Designing a minibinder against an ArsR family regulator

The target is an ArsR family transcription regulator from Lactobacillaceae, or possibly one domain of it. Its site spans a helical surface and neighboring strands joined by a loop.

Target sequence: MVSSEEALQEFRETIPIFEVLADERRQQIMIELSQHAQGMTVGELTERMHISQPAVSHQLKTLKERHFVAVEHQGTRNYYRVTFDAPLTQVEHLIHTLKADLELKPYLH

Starting binder, 90 residues: EKTLIELLEELLQAKDEGEADDAADRFLDAAEEVFPNNPELQEKLENAVYQYPYKVKKPFEDGTEEIYDFAEVRVKARAEVLELIRKAEQ

Predicted starting complex, target first:
Amino acid sequence: MVSSEEALQEFRETIPIFEVLADERRQQIMIELSQHAQGMTVGELTERMHISQPAVSHQLKTLKERHFVAVEHQGTRNYYRVTFDAPLTQVEHLIHTLKADLELKPYLH
Amino acid sequence: EKTLIELLEELLQAKDEGEADDAADRFLDAAEEVFPNNPELQEKLENAVYQYPYKVKKPFEDGTEEIYDFAEVRVKARAEVLELIRKAEQ
């Protein structure tokens, strides 16, 4: 059972996901990583970006902490790749919650 | 919980680029908690700790692993970070 209060609460809890995606630098990093399924290192990303390597590392740290990218330590380097597991699941749940709330609205008449 | 100095030491003892990246992230998280709302300090710390694993980075054509030994870079990073922390505590 879904109430409008539950839907609003879940929407508020989902806002940080949209805030991560709203940054143009993080968008570009996600695009670059999506084109390399085996993953990319910080150095490889920096060569394709127009920001400094420390700035790339900063953005990757944010993406990793919010589960938009995964990292695998291979040899001496970290390889970053796109993952949407947690954020996609949370957004998908929000969509289901909102649809369920809208389907119940006609019964309030 | 680890202090900033303990986290810095973990970063400087890292054996490879990946370990150094992970340790840098932990240090920077802790530094932001200790010195909140100081973006100028945070940026300087990032520049000091993120750059050192990449100063000798090279692509390997034969797939061999790069092993980091950044003794000189570690000394410079330690000194810069300690000075930044000292100034921020004043």
């Amino acid at each position: 059972m879904v109430s409008s209060e539950e839907a609003l609460q879940e929407f508020r809890e989902t806002i940080p996901i949209f805030e991560v995606l709203a940054d143009e630098r993080r968008q570009q990093i996600m695009i670059e990583l999506s084109q390399h399924a085996q993953g990319m290192t910080v150095g490889e990303l920096t060569e394709r970006m127009h920001i400094s390597q420390p700035a790339v590392s900063h953005q990757l740290k944010t993406l990793k902490e919010r589960h938009f990218v995964a990292v695998e330590h291979q040899g001496t380097r970290n390889y970053y790749r796109v993952t949407f597991d947690a954020p996609l699941t949370q957004v998908e749940h929000l969509i289901h919650t909102l649809k369920a709330d809208l389907e119940l609205k006609p019964y309030l008449h | 919980e680890k202090t900033l100095i303990e986290l810095l030491e973990e970063l400087l003892q890292a054996k490879d680029e990946g370990e150094a990246d992970d340790a840098a992230d932990r240090f920077l998280d802790a530094a932001e908690e200790v010195f909140p709302n100081n973006p100028e300090l945070q940026e300087k710390l990032e520049n000091a700790v993120y750059q050192y694993p990449y100063k000798v980075k090279k692509p390997f054509e034969d797939g061999t692993e790069e092993i980091y030994d950044f003794a000189e870079v570690r000394v410079k990073a330690r000194a810069e970070v300690l000075e930044l922390i000292r100034k921020a505590e004043q």

The target's helices present Val42, Gln53, Pro54, Ser57, His58, Lys61, Lys64 and Glu65, its strands His73, Arg77, Asn78 and Tyr80, and the loop Gly75 and Thr76. The structures are all modeled, so every effect on binding is a prediction too. Each trial mutates the binder and is compared with the best design so far, the current lead.

Trial 1 makes Lys58Tyr, at a loop residue with no lasting target contact. The variant ranks far lower, and its position on the target becomes uncertain. The contacts don't explain this, though an aromatic ring might disturb the binder's loop.

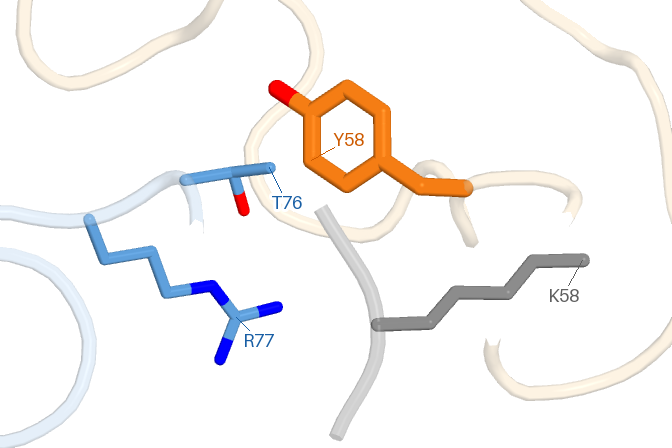
Lys58Tyr overlaid on the earlier pose with target Thr76 and Arg77, showing the old side chain in gray, the new in orange and target residues in blue. Each close-up shows one of several predicted models, with close polar atoms joined by dashes; only those that persist from model to model count as bonds in the text.

Trial 2 makes Phe70Ala in the binder's fourth helix, where the phenylalanine does not engage the target. It ranks higher and becomes the current lead. The alanine makes no steady contact either, so any benefit is presumably indirect.

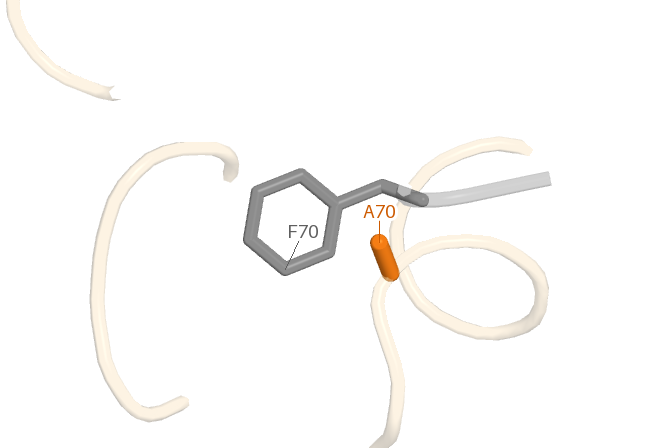
Phe70Ala, with no target residue close enough to draw.

In trial 3, Asp29Glu lengthens a second-helix side chain that forms a salt bridge with target Lys61 while lying near the like-charged Glu65. The predicted loss is large, and no reliable placement emerges. The extra methylene may bring the carboxylate too close to Glu65 or misalign it with Lys61.

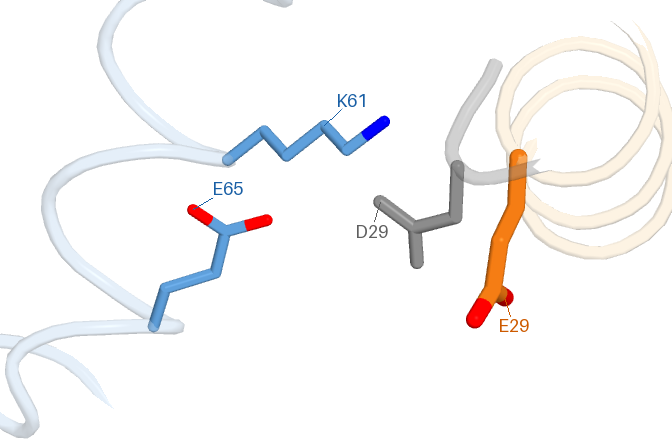
Asp29Glu with target Lys61 and Glu65.

Trial 4 combines Pro39Lys, Tyr54Gly and Lys55Ala in the third helix. Of these, only Tyr54 touches the target, resting against Val42 and Gln53. The design ranks much lower and has no well-defined binding mode. Glycine removes the ring and tends to destabilize helices, a plausible cause, though the other mutations may contribute.

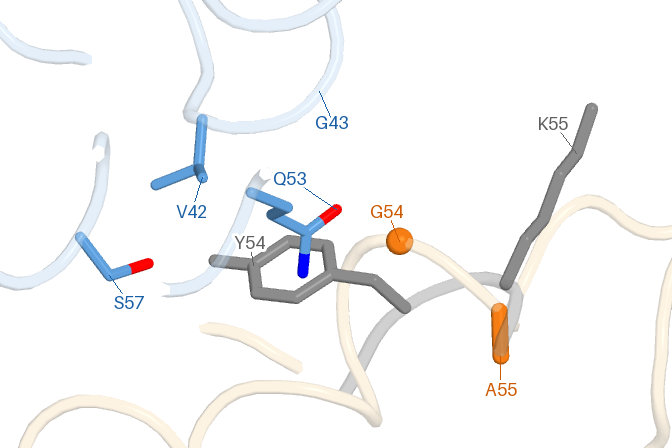
Tyr54Gly and Lys55Ala with target Val42, Gln53 and Ser57.

Trial 5 pairs Glu17Lys with Glu46Arg. Binder Glu17 lies along target Arg77, forming a salt bridge with it and a backbone hydrogen bond with Thr76, while Glu46 leans on and hydrogen-bonds to target His58. A large predicted loss follows, with the docking unresolved. Both mutations bring positive charge toward a site already rich in basic residues, so repulsion is a likely reason.

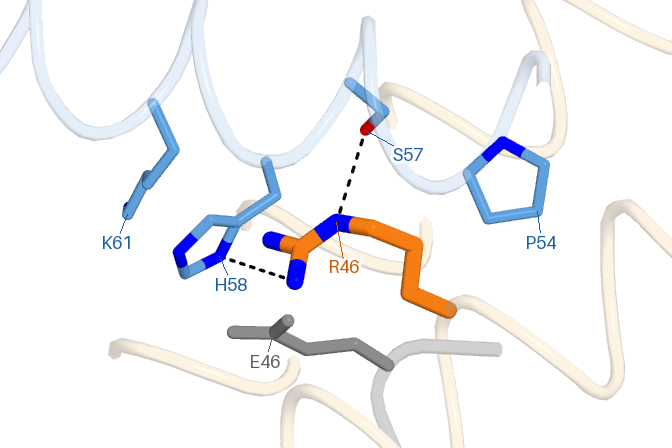
Glu46Arg with target Pro54, Ser57, His58 and Lys61.

Trial 6 makes Glu17Arg, Asp22Tyr and Asp25Gln. Glu17 pairs with target Arg77, Asp22 hydrogen-bonds to Asn78, and Asp25 lies against Lys61 while forming a salt bridge with Lys64. This variant ranks far lower, and its placement is unreliable. Stripping the second helix of these acids probably spoils its electrostatic match to the target, but their individual shares are unknown.

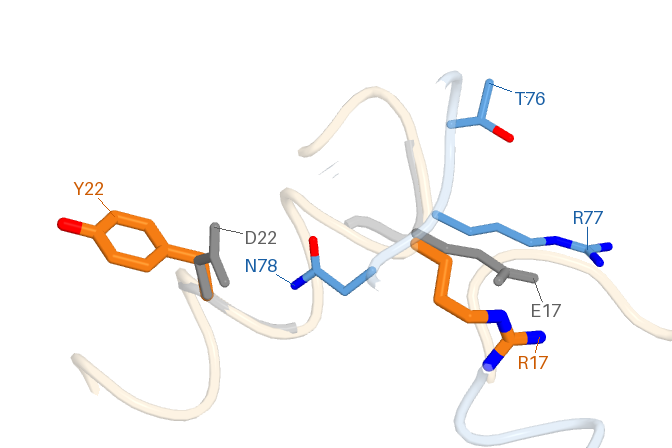
Glu17Arg and Asp22Tyr overlaid on the earlier pose with target Thr76, Arg77 and Asn78.

Trial 7 brings together Asp21Glu and Glu46Ile. Binder Asp21 only grazes target Val42, Asn78 and Tyr80, and Glu46 has its hydrogen bond to His58. The result is a predicted gain, and both mutations are carried forward. Glu21 now reaches far enough to hydrogen-bond to Asn78 and Tyr80 and sit against Val42. Ile46 gives up the hydrogen bond but covers Pro54 and His58, whose rings suit a nonpolar neighbor. Either change, or both, could account for the gain.

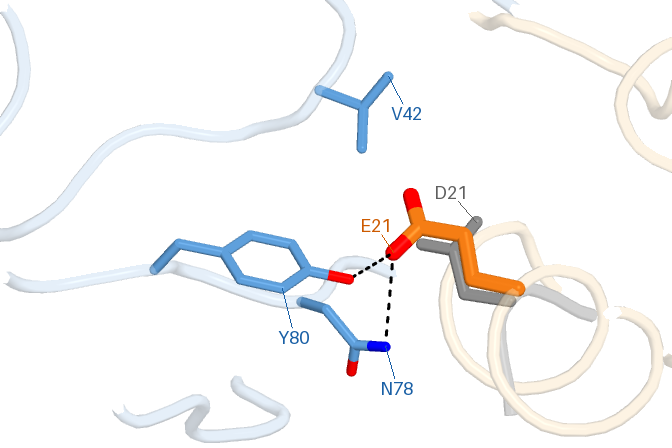
Asp21Glu with target Val42, Asn78 and Tyr80.

Trial 8 makes Glu17Lys alone, at the residue that pairs with target Arg77 and bonds through its backbone to Thr76. It ranks far below the current lead, with no dependable arrangement of the complex. This mutation is therefore enough by itself for a large predicted loss, probably because it turns attraction to Arg77 into repulsion.

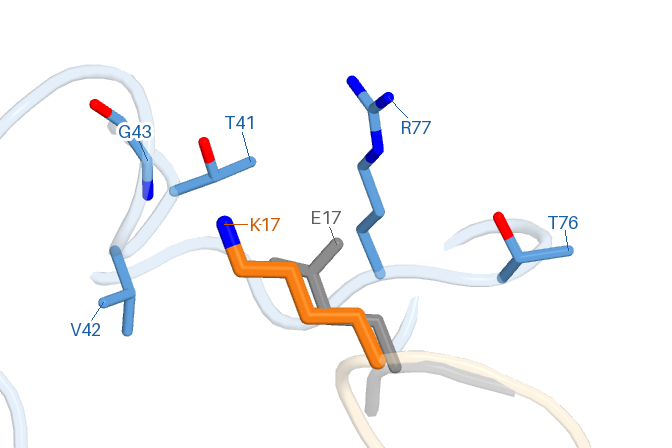
Glu17Lys overlaid on the earlier pose with target Val42, Thr76 and Arg77.

Trial 9 makes Val34Glu, Ala48Glu and Lys57Gly. None of the old residues steadily contacts the target in the current lead, although Lys57 lies near target Arg77 in the starting model. The combination ranks higher and takes over as the current lead. The new residues also stay clear of the target, so contacts offer no explanation. A more negative binder may better suit this basic site.

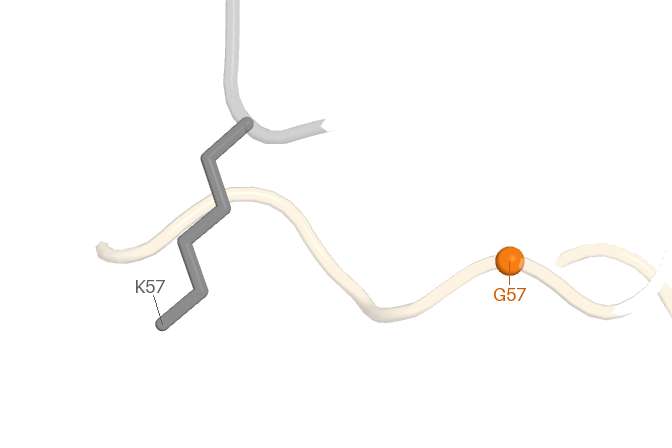
Lys57Gly, with the old binder overlaid on the new pose and no target residue close enough to draw.

Trial 10 pairs Leu28Glu with Tyr50Met. Binder Leu28 just brushes target Lys61, whereas Tyr50 spreads across Pro54, Ser57 and His58 and makes a backbone hydrogen bond to Gln53. The predicted loss is large. Glu28 hydrogen-bonds to His58 and lies against Lys61, and Glu21 settles against Val42, but Met50 retains only Pro54, and Ile46 loses its hold on Pro54 and His58. The third helix seems to have slipped, though either mutation could be responsible.

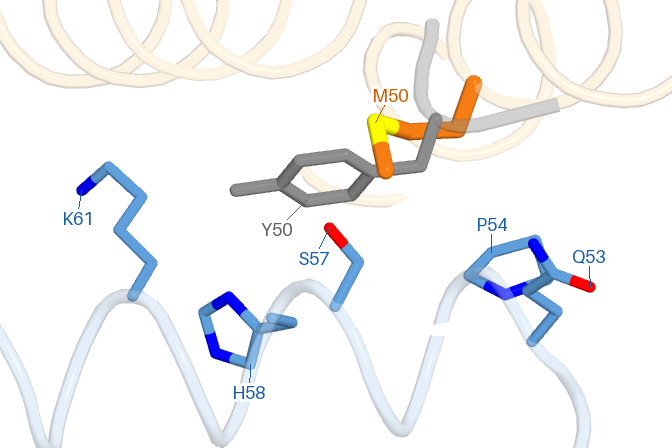
Tyr50Met with target Gln53, Pro54, Ser57, His58 and Lys61.

Trial 11 makes only Tyr50Gln, replacing the ring that covers target Pro54, Ser57 and His58. The variant ranks lower. Glutamine keeps those neighbors and the bond to Gln53, and even adds a hydrogen bond to the backbone of His58. A broad, rigid ring probably fills this surface better than a flexible amide can.

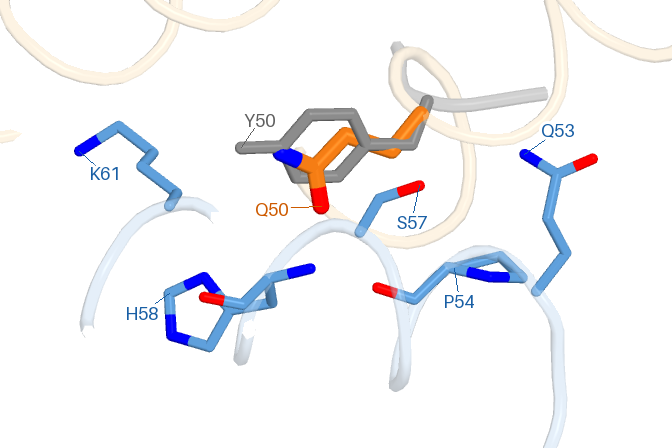
Tyr50Gln with target Gln53, Pro54, Ser57 and His58.

Trial 12 combines Val49Ala, Tyr54Gly and Leu82Glu. Binder Tyr54 meets target Val42 and Gln53, while the other residues lack steady target contacts. The design ranks much lower and cannot be placed with confidence. Tyr54Gly again accompanies a large predicted loss, but changing hydrophobic Val49 and Leu82 could also weaken the binder's fold.

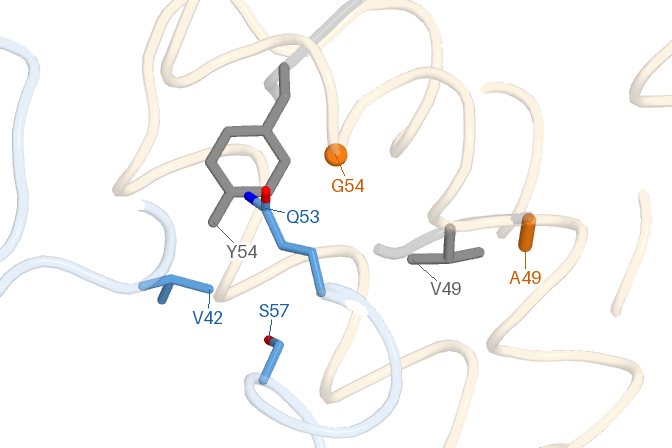
Tyr54Gly and Val49Ala with target Val42, Gln53 and Ser57.

Trial 13 makes Glu17Tyr, Tyr50His and Gln51His. Glu17 holds target Thr76 and Arg77, Tyr50 covers the patch around Pro54, and Gln51 lightly touches Gln53 and Pro54. The outcome is a large predicted loss with an uncertain binding mode. Removing the salt bridge while shrinking the ring at 50 may weaken both ends of the interface together.

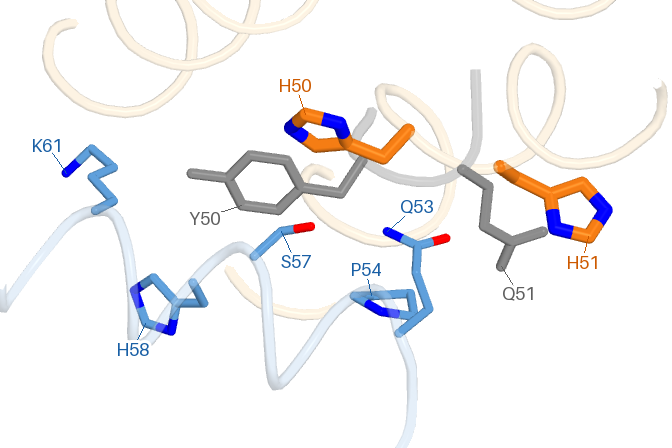
Tyr50His and Gln51His overlaid on the earlier pose with target Gln53, Pro54, Ser57 and His58.

In trial 14, Glu19Ser changes a residue that skims target His73, and Asp29Gly changes the one between Lys61 and Glu65. The ranking is essentially unchanged, and the current lead stays. Ser19 still skims His73, and Gly29 hardly reaches Lys61. Losing the salt bridge may be offset by relief from Glu65 repulsion, which would fit glycine being tolerated here while the longer glutamate is not.

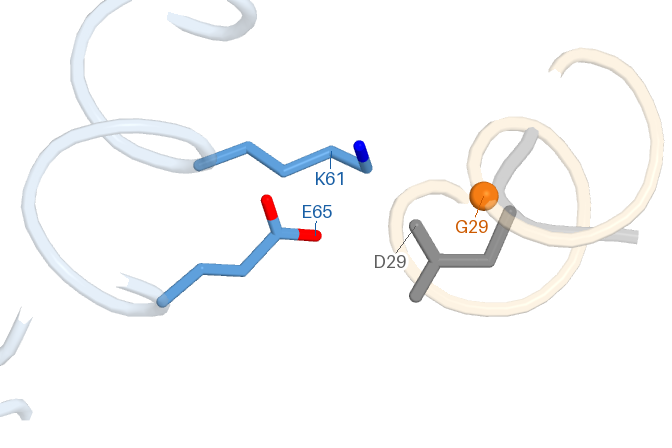
Asp29Gly with target Lys61 and Glu65.

Trial 15 makes Asp25Thr, Asp29Trp and Tyr50Leu. The aspartates form salt bridges with target Lys64 and Lys61, respectively, and Tyr50 lies over Pro54, Ser57 and His58. This design ranks far lower, without a trustworthy placement. The missing acid at 25, the bulk at 29 and the lost ring at 50 are all plausible causes.

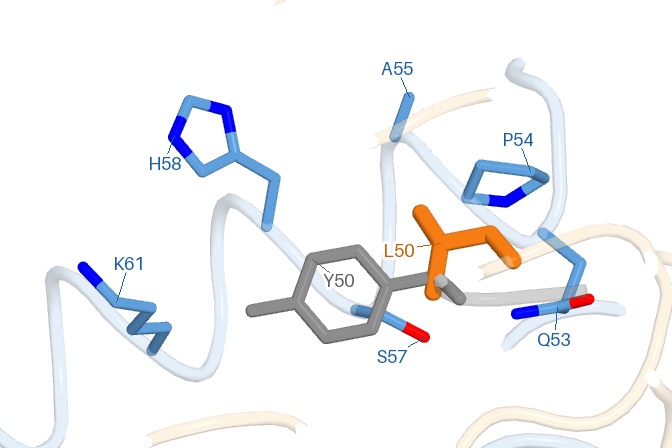
Tyr50Leu overlaid on the earlier pose with target Gln53, Pro54, Ser57 and His58.

Trial 16 pairs Glu21Asp with Asn47Glu. Binder Glu21 hydrogen-bonds to target Asn78 and Tyr80, and Asn47 makes only glancing contact with Pro54. The variant ranks about level, so neither mutation is kept. Asp21 falls short of those hydrogen bonds, while Glu47 rests on Pro54. The effects may cancel, or the bonds from 21 may matter less than they appear to.

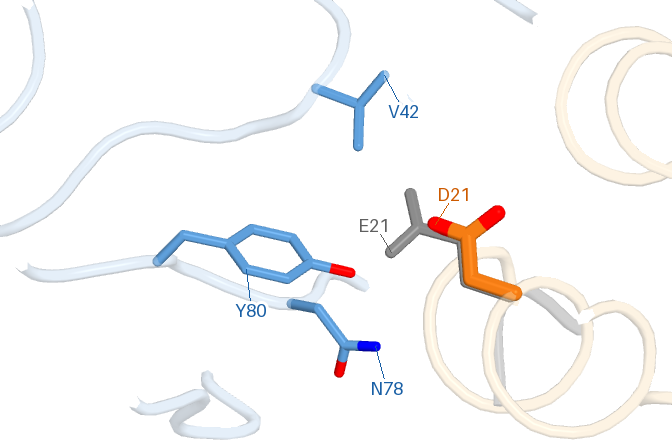
Glu21Asp with target Val42, Asn78 and Tyr80.

The best design overall comes from trial 9 and carries Asp21Glu, Val34Glu, Glu46Ile, Ala48Glu, Lys57Gly and Phe70Ala. It ranks far higher than the start, and its interface is predicted with confidence.

Final sequence: EKTLIELLEELLQAKDEGEAEDAADRFLDAAEEEFPNNPELQEKLINEVYQYPYKVGKPFEDGTEEIYDAAEVRVKARAEVLELIRKAEQ

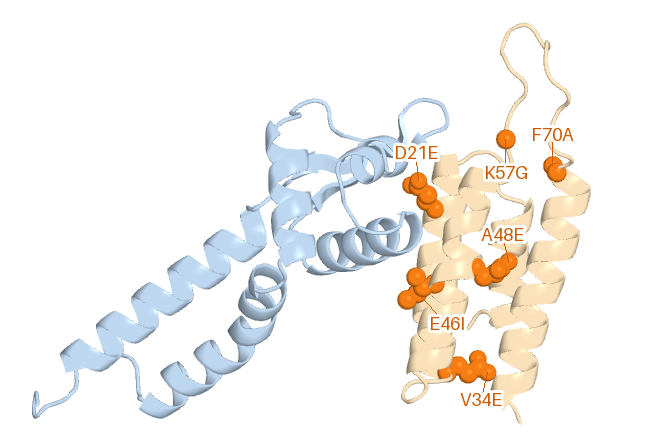
The final complex, with the target in pale blue, the binder in pale orange and side chains that differ from the start as orange spheres.

The predictions favor a binder that offers this target an acidic helix alongside a helix of aromatic and nonpolar side chains. On the acidic side, binder Asp16 hydrogen-bonds to target His73, the backbones of Glu17 and Gly18 hold Thr76, and Glu17 pairs with Arg77. Glu21 and Asp22 meet Asn78, with Glu21 also reaching Tyr80, and Asp25 pairs with Lys64. The evidence for an acid is clearest at 17, while the other acids are less firmly established. Position 29, near Lys61 and Glu65, appears to need a small side chain more than a salt bridge.

On the other helix, the models favor tyrosine at 50 over target Pro54, Ser57 and His58. Nonpolar Ile46 beside it and aromatic Tyr54 against target Val42 and Gln53 also look useful, though neither is tested alone. The predictions argue against positive charge at 17, longer side chains at 29, replacing the ring at 50, and probably arginine at 46 or glycine at 54. They also caution against assuming that residues outside the interface are free to change, since tyrosine at 58 brings a large predicted loss.